# Editing a minibinder against a bacterial ABM domain-containing protein

The target is a bacterial ABM domain-containing protein, possibly just one domain of it.

Target sequence: MPQATSLFTDIEAKVVGTSAVVVYSPSGKNRTRYPEGVVQIYASEDEARAHADPDKHMHAALASGPSRSSEGFKLFYLVRWLD

The site spans strands and loops, combining an aromatic and nonpolar surface (Tyr24, Pro26, Pro35, Val38, Phe76) with positively charged Arg31, Arg33 and Lys74. The binder, a 75-residue minibinder, meets it mainly through strands.

Starting binder: SLVVPLLGLRLVVPKEIRKADPPAGYTMTVRKDDKTYEVDFVVLRRDGKKWLIVWAEDENGNNDSVYEREINDDD

Backbone model:
Amino acid sequence: MPQATSLFTDIEAKVVGTSAVVVYSPSGKNRTRYPEGVVQIYASEDEARAHADPDKHMHAALASGPSRSSEGFKLFYLVRWLD
Amino acid sequence: SLVVPLLGLRLVVPKEIRKADPPAGYTMTVRKDDKTYEVDFVVLRRDGKKWLIVWAEDENGNNDSVYEREINDDD
Repeated sequence: MPQATSLFTDIEAKVVGTSAVVVYSPSGKNRTRYPEGVVQIYASEDEARAHADPDKHMHAALASGPSRSSEGFKLFYLVRWLD
Repeated sequence: SLVVPLLGLRLVVPKEIRKADPPAGYTMTVRKDDKTYEVDFVVLRRDGKKWLIVWAEDENGNNDSVYEREINDDD
């Protein structure tokens, strides 16, 4: 698959959700896709913001997914930053 | 030296990330087939172990690739 868009619409997409998360990203907030290994899910936006720490490169976001990578084996989240 | 498979290439893991105390990160640019990829290397502590996560996006944000493994200071 050349692009990792809309993977969840027909097969498993009936469970498409948005989660409040903290993303570890030392390179900043320049990306929209993050592997699940750097994403921690929290119960609410308030809880995610409370665990964020920009000085440690931990940023609060809303995450959609997960989606499969174009290589098919790993899960990514699409993130929209809260700060 | 430690190498990882990504983008159909064998990428050498920078020493400053391989030997870093987690959490730590490193970003490099890789060119392949007239495309430019930004590759992130991240080390995190997971279940008491040091884990390397490496992933890439091209300049348009497409072609997500990821590799991860447990590492130690001698890898």

All structures and outcomes here are a model's predictions, untested by experiment. Each round edits the binder and compares the result with the best design so far.

## Round 1: Asn63→Asp

Would Asn63→Asp change predicted binding? No, hardly at all.

Binder Asn63, in strand 6, only grazes target Ser70, and Asp makes no steady contact. Binder Glu38 gains a salt bridge to target Arg31, and binder Gly61 a backbone hydrogen bond to target Arg33, without evident benefit. The edit is dropped.

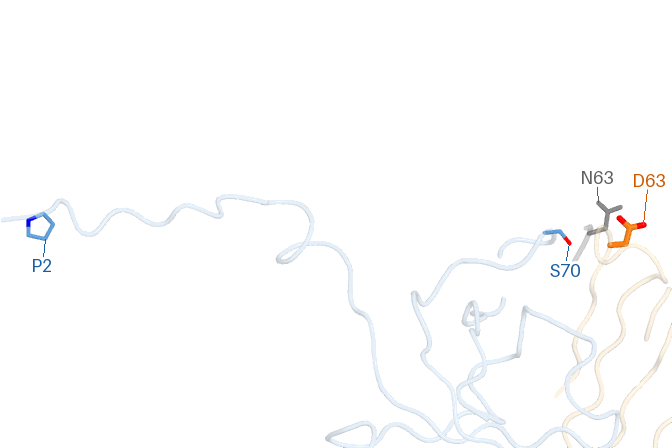
Asn63→Asp near target Pro2 and Ser70, with the old side chain gray, the new one orange and target residues blue. Only one of the repeated predictions is pictured each time, with dashes for its possible hydrogen bonds; the text follows the consensus of the predictions, so the two can differ.

## Round 2: Glu57→Trp

Is Glu57→Trp a predicted gain, a loss or neutral? A loss.

Both side chains at this strand 5 position rest against target Arg31. Contacts appear elsewhere, but trading a negative charge for a bulky ring probably suits this arginine-rich patch poorly. Glu57 stays.

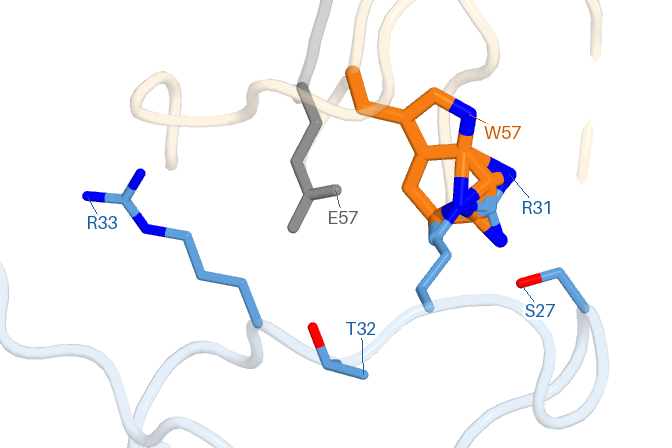
Glu57→Trp beside target Ser27, Arg31, Thr32 and Arg33.

## Round 3: Trp55→Met

What does Trp55→Met do to predicted binding strength? It decreases it.

Binder Trp55, in strand 5, lies against target Tyr34, Pro35, Val38 and Phe76. With Met, the model cannot place the binder reliably. A flexible chain may be a poor substitute for a flat ring, and the edit is dropped.

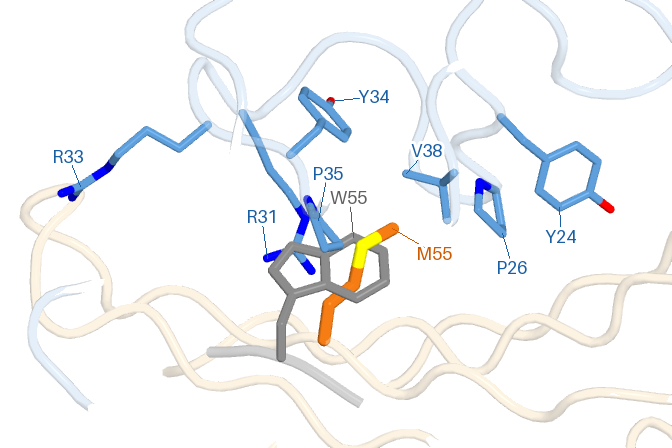
Trp55→Met among target Arg31, Tyr34, Pro35 and Val38.

## Round 4: Gly25→Ser

Is Gly25→Ser expected to make the binder bind better? No, worse.

Binder Gly25, in strand 3, brushes target Tyr24 and Pro26. Ser leaves the binding arrangement uncertain, perhaps because this spot needs glycine's small size or backbone freedom. Gly25 stays.

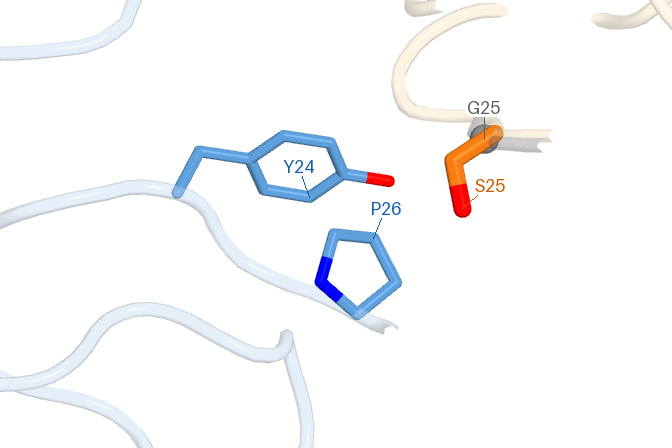
Gly25→Ser beside target Tyr24 and Pro26.

## Round 5: Ala56→Ser

Does Ala56→Ser improve the modelled fit? No, predicted binding is about the same.

Either residue at this strand 5 position makes only glancing contact with target Arg31, so the added hydroxyl seems to offer little. Ala56 stays.

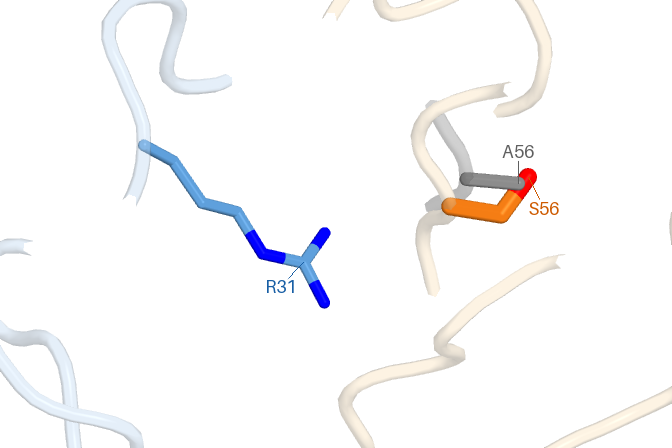
Ala56→Ser near target Arg31.

## Round 6: Val66→Trp

How would you describe the predicted impact of Val66→Trp? Negative, most likely.

Binder Val66, in strand 6, nestles against target Lys74 and Phe76. Trp yields no dependable model of the complex, suggesting that its large ring does not fit. Val66 stays.

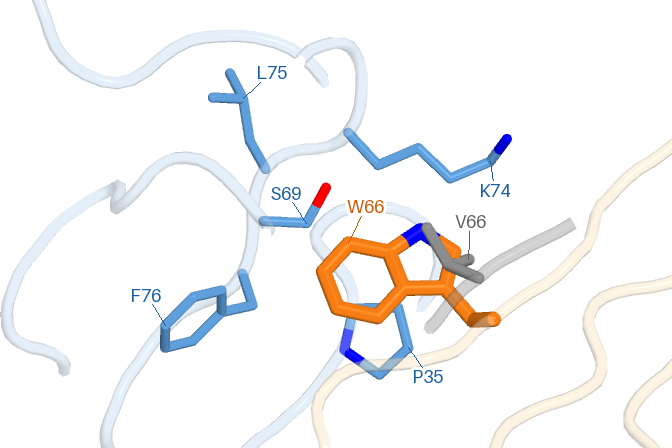
Val66→Trp near target Pro35, Lys74 and Phe76.

## Round 7: Ala24→Ser and Trp55→His

Would Ala24→Ser with Trp55→His change predicted binding? Yes, it becomes stronger.

Binder Ser24, in strand 3, keeps alanine's backbone hydrogen bond to target Tyr24. His55 gives up tryptophan's contacts with target Val38 and Phe76, retains Tyr34 and Pro35, and hydrogen-bonds to Arg31. Binder Gly25 and Thr27 gain hydrogen bonds to target Tyr24 and Ser27, respectively.

A compact polar ring may suit this boundary between charged and nonpolar surface, but neither edit can be credited alone. Both are carried forward.

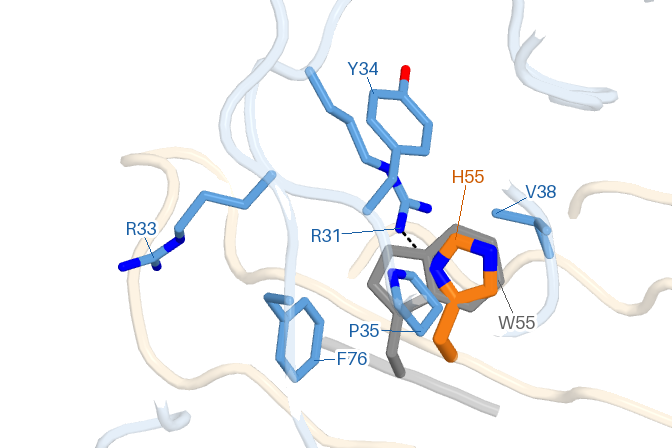
Trp55→His among target Arg31, Tyr34, Pro35, Val38 and Phe76.

## Round 8: Asp40→Val and Arg46→Glu

Is Asp40→Val with Arg46→Glu a predicted gain, a loss or neutral? A large loss.

In strand 4, binder Asp40 touches target Pro26, hydrogen-bonds to Ser27 and forms a salt bridge with Arg31, while binder Arg46 skims target Gly37. The variant has no reliable placement. Valine cannot make aspartate's polar links, a plausible cause, though the charge reversal at 46 may contribute. Both edits are dropped.

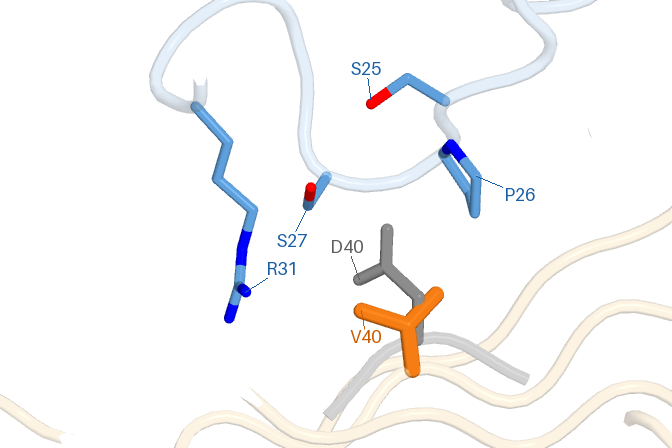
Asp40→Val beside target Pro26, Ser27 and Arg31.

## Round 9: Arg46→Ile and Glu57→Lys

What do Arg46→Ile and Glu57→Lys do to predicted binding strength? They decrease it sharply.

Binder Glu57 now forms a salt bridge with target Arg33 besides touching Arg31, so Lys would probably be repelled. The model finds no convincing arrangement. Arg46, at the fringe by target Gly37, is also replaced, so the cause is not isolated. Neither edit is kept.

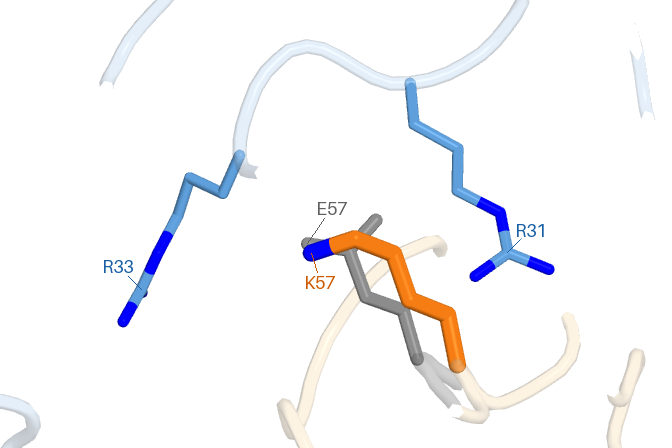
Glu57→Lys beside target Arg31 and Arg33.

## Round 10: Pro23→Phe and His55→Tyr

Are Pro23→Phe and His55→Tyr expected to make the binder bind better? No, worse.

In a binder loop, Phe23 extends proline's contact with target Tyr24 to Lys56 and Met58. Tyr55 reaches target Val38 but loses the hydrogen bond to Arg31. Binder Gly25 and Val42 lose contacts with target Tyr24, and binder Leu44 with target Val38. Either larger ring might disturb the fit, and both are dropped.

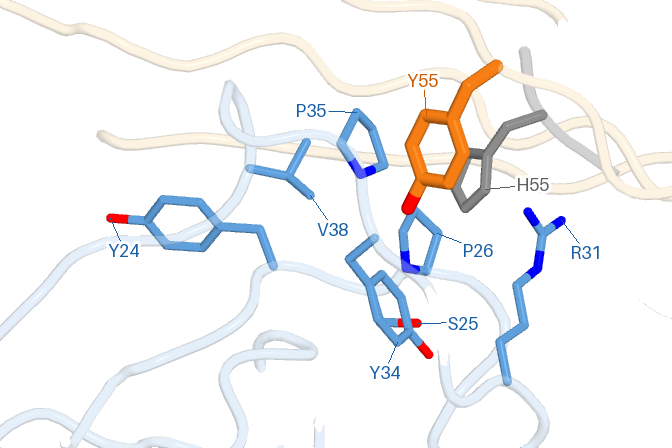
His55→Tyr among target Arg31, Tyr34, Pro35 and Val38.

## Round 11: Ile53→Phe

Does Ile53→Phe improve the modelled fit? No, predicted binding is essentially unchanged.

Both residues at this strand 5 position lie against target Gly37 and Val38, while contacts elsewhere come and go. Extra bulk seems tolerated but unrewarded. The edit is dropped.

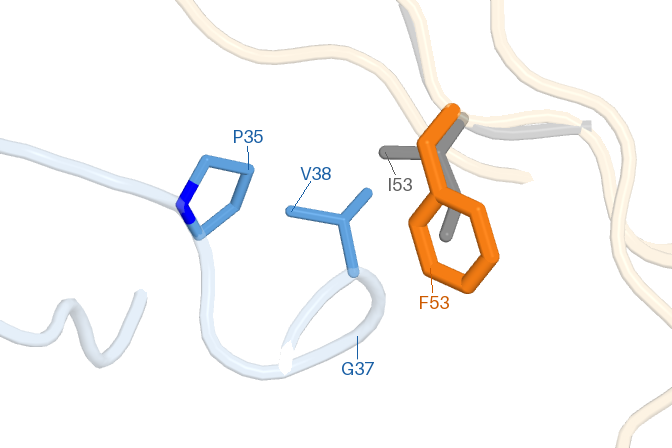
Ile53→Phe beside target Pro35, Gly37 and Val38.

## Round 12: Val42→Leu

How would you describe the predicted impact of Val42→Leu? Strongly negative, most likely.

Binder Val42, in strand 4, sits among target Tyr24, Pro26 and Val38. With Leu, the model cannot settle on a complex. Both are hydrophobic, so valine's shorter, strand-favoring shape probably matters. Val42 stays.

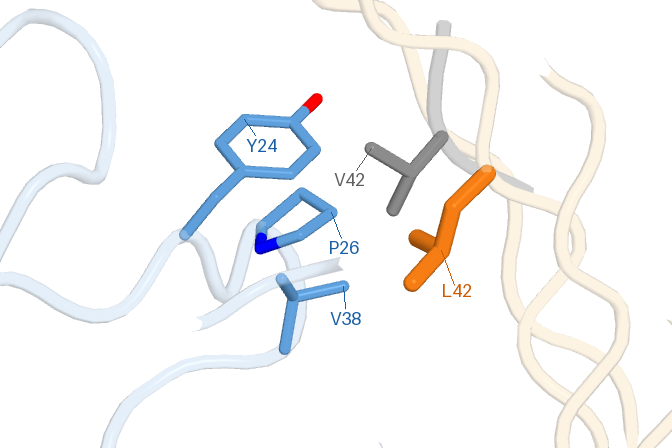
Val42→Leu among target Tyr24, Pro26 and Val38.

## Round 13: Pro23→Met

Would Pro23→Met change predicted binding? Yes, it becomes much weaker.

Met keeps the contact with target Tyr24 and adds Met58, so the contacts do not explain the drop. Proline may hold the binder's loop in shape, which would also fit round 10. Pro23 stays.

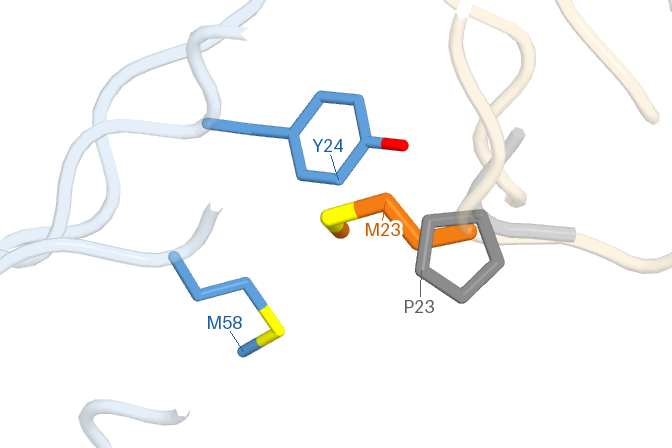
Pro23→Met beside target Tyr24 and Met58.

## Round 14: Ala56→Val

Is Ala56→Val a predicted gain, a loss or neutral? A large loss.

Alanine's light touch on target Arg31 disappears. Despite some new contacts, binder Glu38 loses its salt bridge to target Arg31, binder Asp40 its hydrogen bond to target Ser27, and binder Val42 its contact with target Val38. Since Ser was tolerated earlier, the branched side chain may crowd neighboring strands. Ala56 stays.

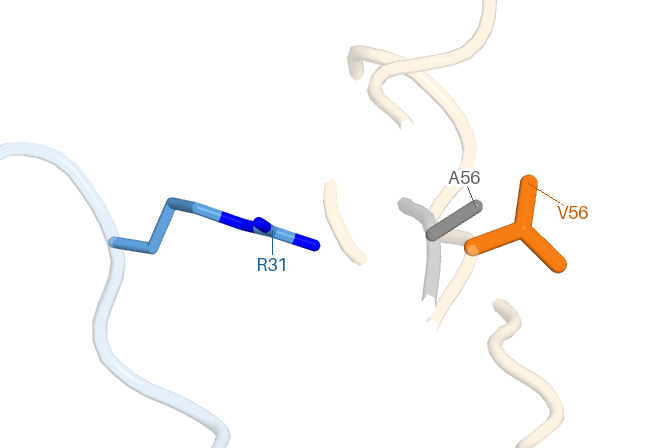
Ala56→Val near target Arg31.

## Round 15: Phe41→Leu

What does Phe41→Leu do to predicted binding strength? It decreases it.

Both residues at this strand 4 position scarcely reach target Pro26, leaving the decline unexplained by contacts. The ring may support the binder's own fold. Phe41 stays.

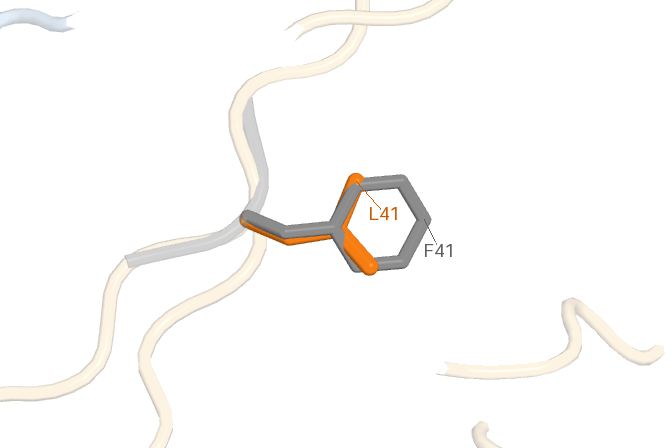
Phe41→Leu, with no target residue close enough to be drawn.

## Round 16: Glu38→Leu

Is Glu38→Leu expected to make the binder bind better? No, about the same.

In strand 4, Leu38 loses the salt bridge to target Arg31, keeps the backbone hydrogen bond to it, and touches target Ser27. Binder Glu57 picks up a salt bridge to Arg31, perhaps compensating. The edit is dropped.

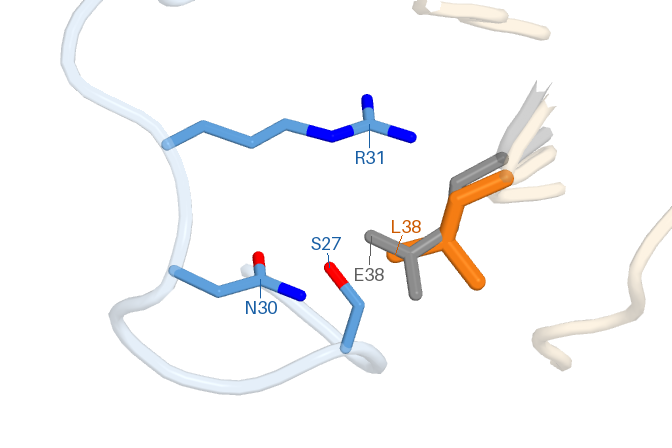
Glu38→Leu beside target Ser27, Asn30 and Arg31.

## Round 17: Asp64→Ser

Does Asp64→Ser improve the modelled fit? No, predicted binding worsens.

Binder Asp64, in strand 6, forms a salt bridge with target Arg33, whereas Ser merely brushes target Ser69 and Glu71. The lost charge pair is the likely cost. Asp64 stays.

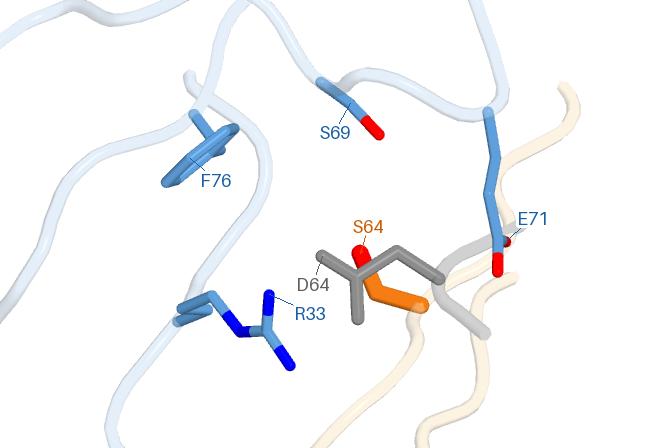
Asp64→Ser near target Arg33, Ser69 and Glu71.

## Round 18: Ile53→Thr

How would you describe the predicted impact of Ile53→Thr? Positive, most likely.

Binder Thr53 keeps the contact with target Val38 and trades Gly37 for Pro35. Binder Asp40 gains packing against target Ser27 and a hydrogen bond to its backbone, a bond that binder Thr27 loses. Threonine keeps isoleucine's strand-favoring branch in a smaller side chain, which may seat the binder better. The edit is carried forward.

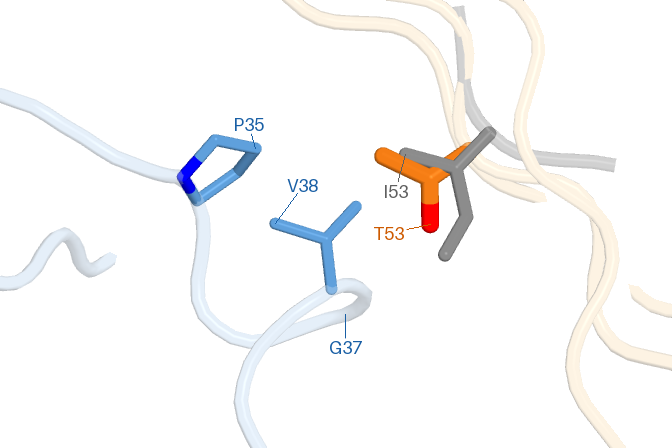
Ile53→Thr beside target Pro35, Gly37 and Val38.

## Round 19: Asn63→Asp

Would Asn63→Asp change predicted binding in the best design so far? Yes, it becomes stronger.

Neither residue contacts the target steadily, though binder Val66 gains contact with target Phe76. The added negative charge might complement the positive site from a distance, but the contacts do not show why it helps now and was neutral in round 1. The edit is kept.

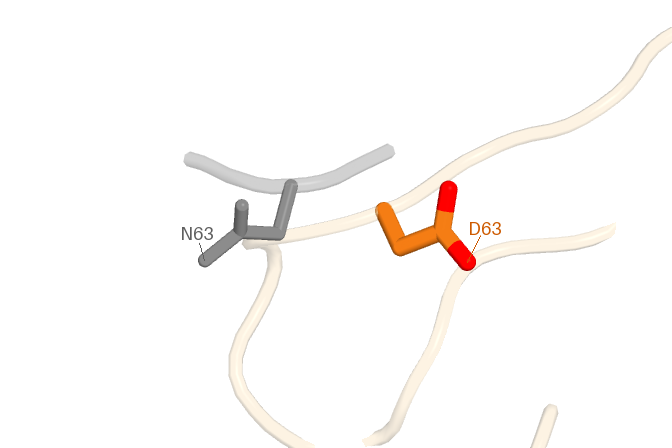
Asn63→Asp, with no target residue close enough to be drawn.

## The final design

The best design overall carries Ala24→Ser, Ile53→Thr, Trp55→His and Asn63→Asp. It is predicted to bind far better than the start, with a confidently modelled interface.

Final binder: SLVVPLLGLRLVVPKEIRKADPPSGYTMTVRKDDKTYEVDFVVLRRDGKKWLTVHAEDENGNDDSVYEREINDDD

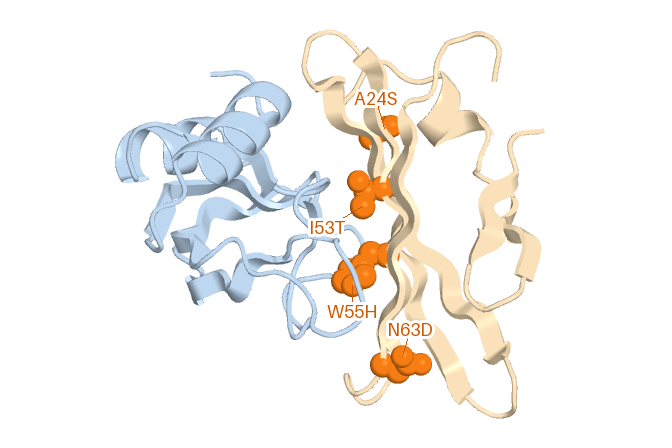
The final complex, with the target pale blue, the binder pale orange and side chains that differ from the start as orange spheres.

## What this target wants

The predictions favor acidic binder residues facing the target's positive charges: Asp40 at Arg31, Glu57 near Arg31 and Arg33, and Asp64 at Arg33. Binder Glu68 also pairs with target Lys74, though it is never edited. At binder position 38, the backbone hydrogen bond persists and the charge appears dispensable.

On the nonpolar surface, they favor compact side chains. Binder Val42, alongside the unedited Leu44, covers target Tyr24 and Val38, while binder Thr53 and Val66 meet target Pro35. Binder His55, introduced together with Ser24, links target Pro35 and Arg31.

They also favor keeping binder Pro23, Gly25, Phe41 and a small residue at 56, probably for shape, and they favor Asp63 in the final context. They disfavor removing the negative charge at 57 or 64, adding bulk at 23, 42, 56 or 66, and putting Met at 55. Extra contacts alone do not ensure stronger predicted binding.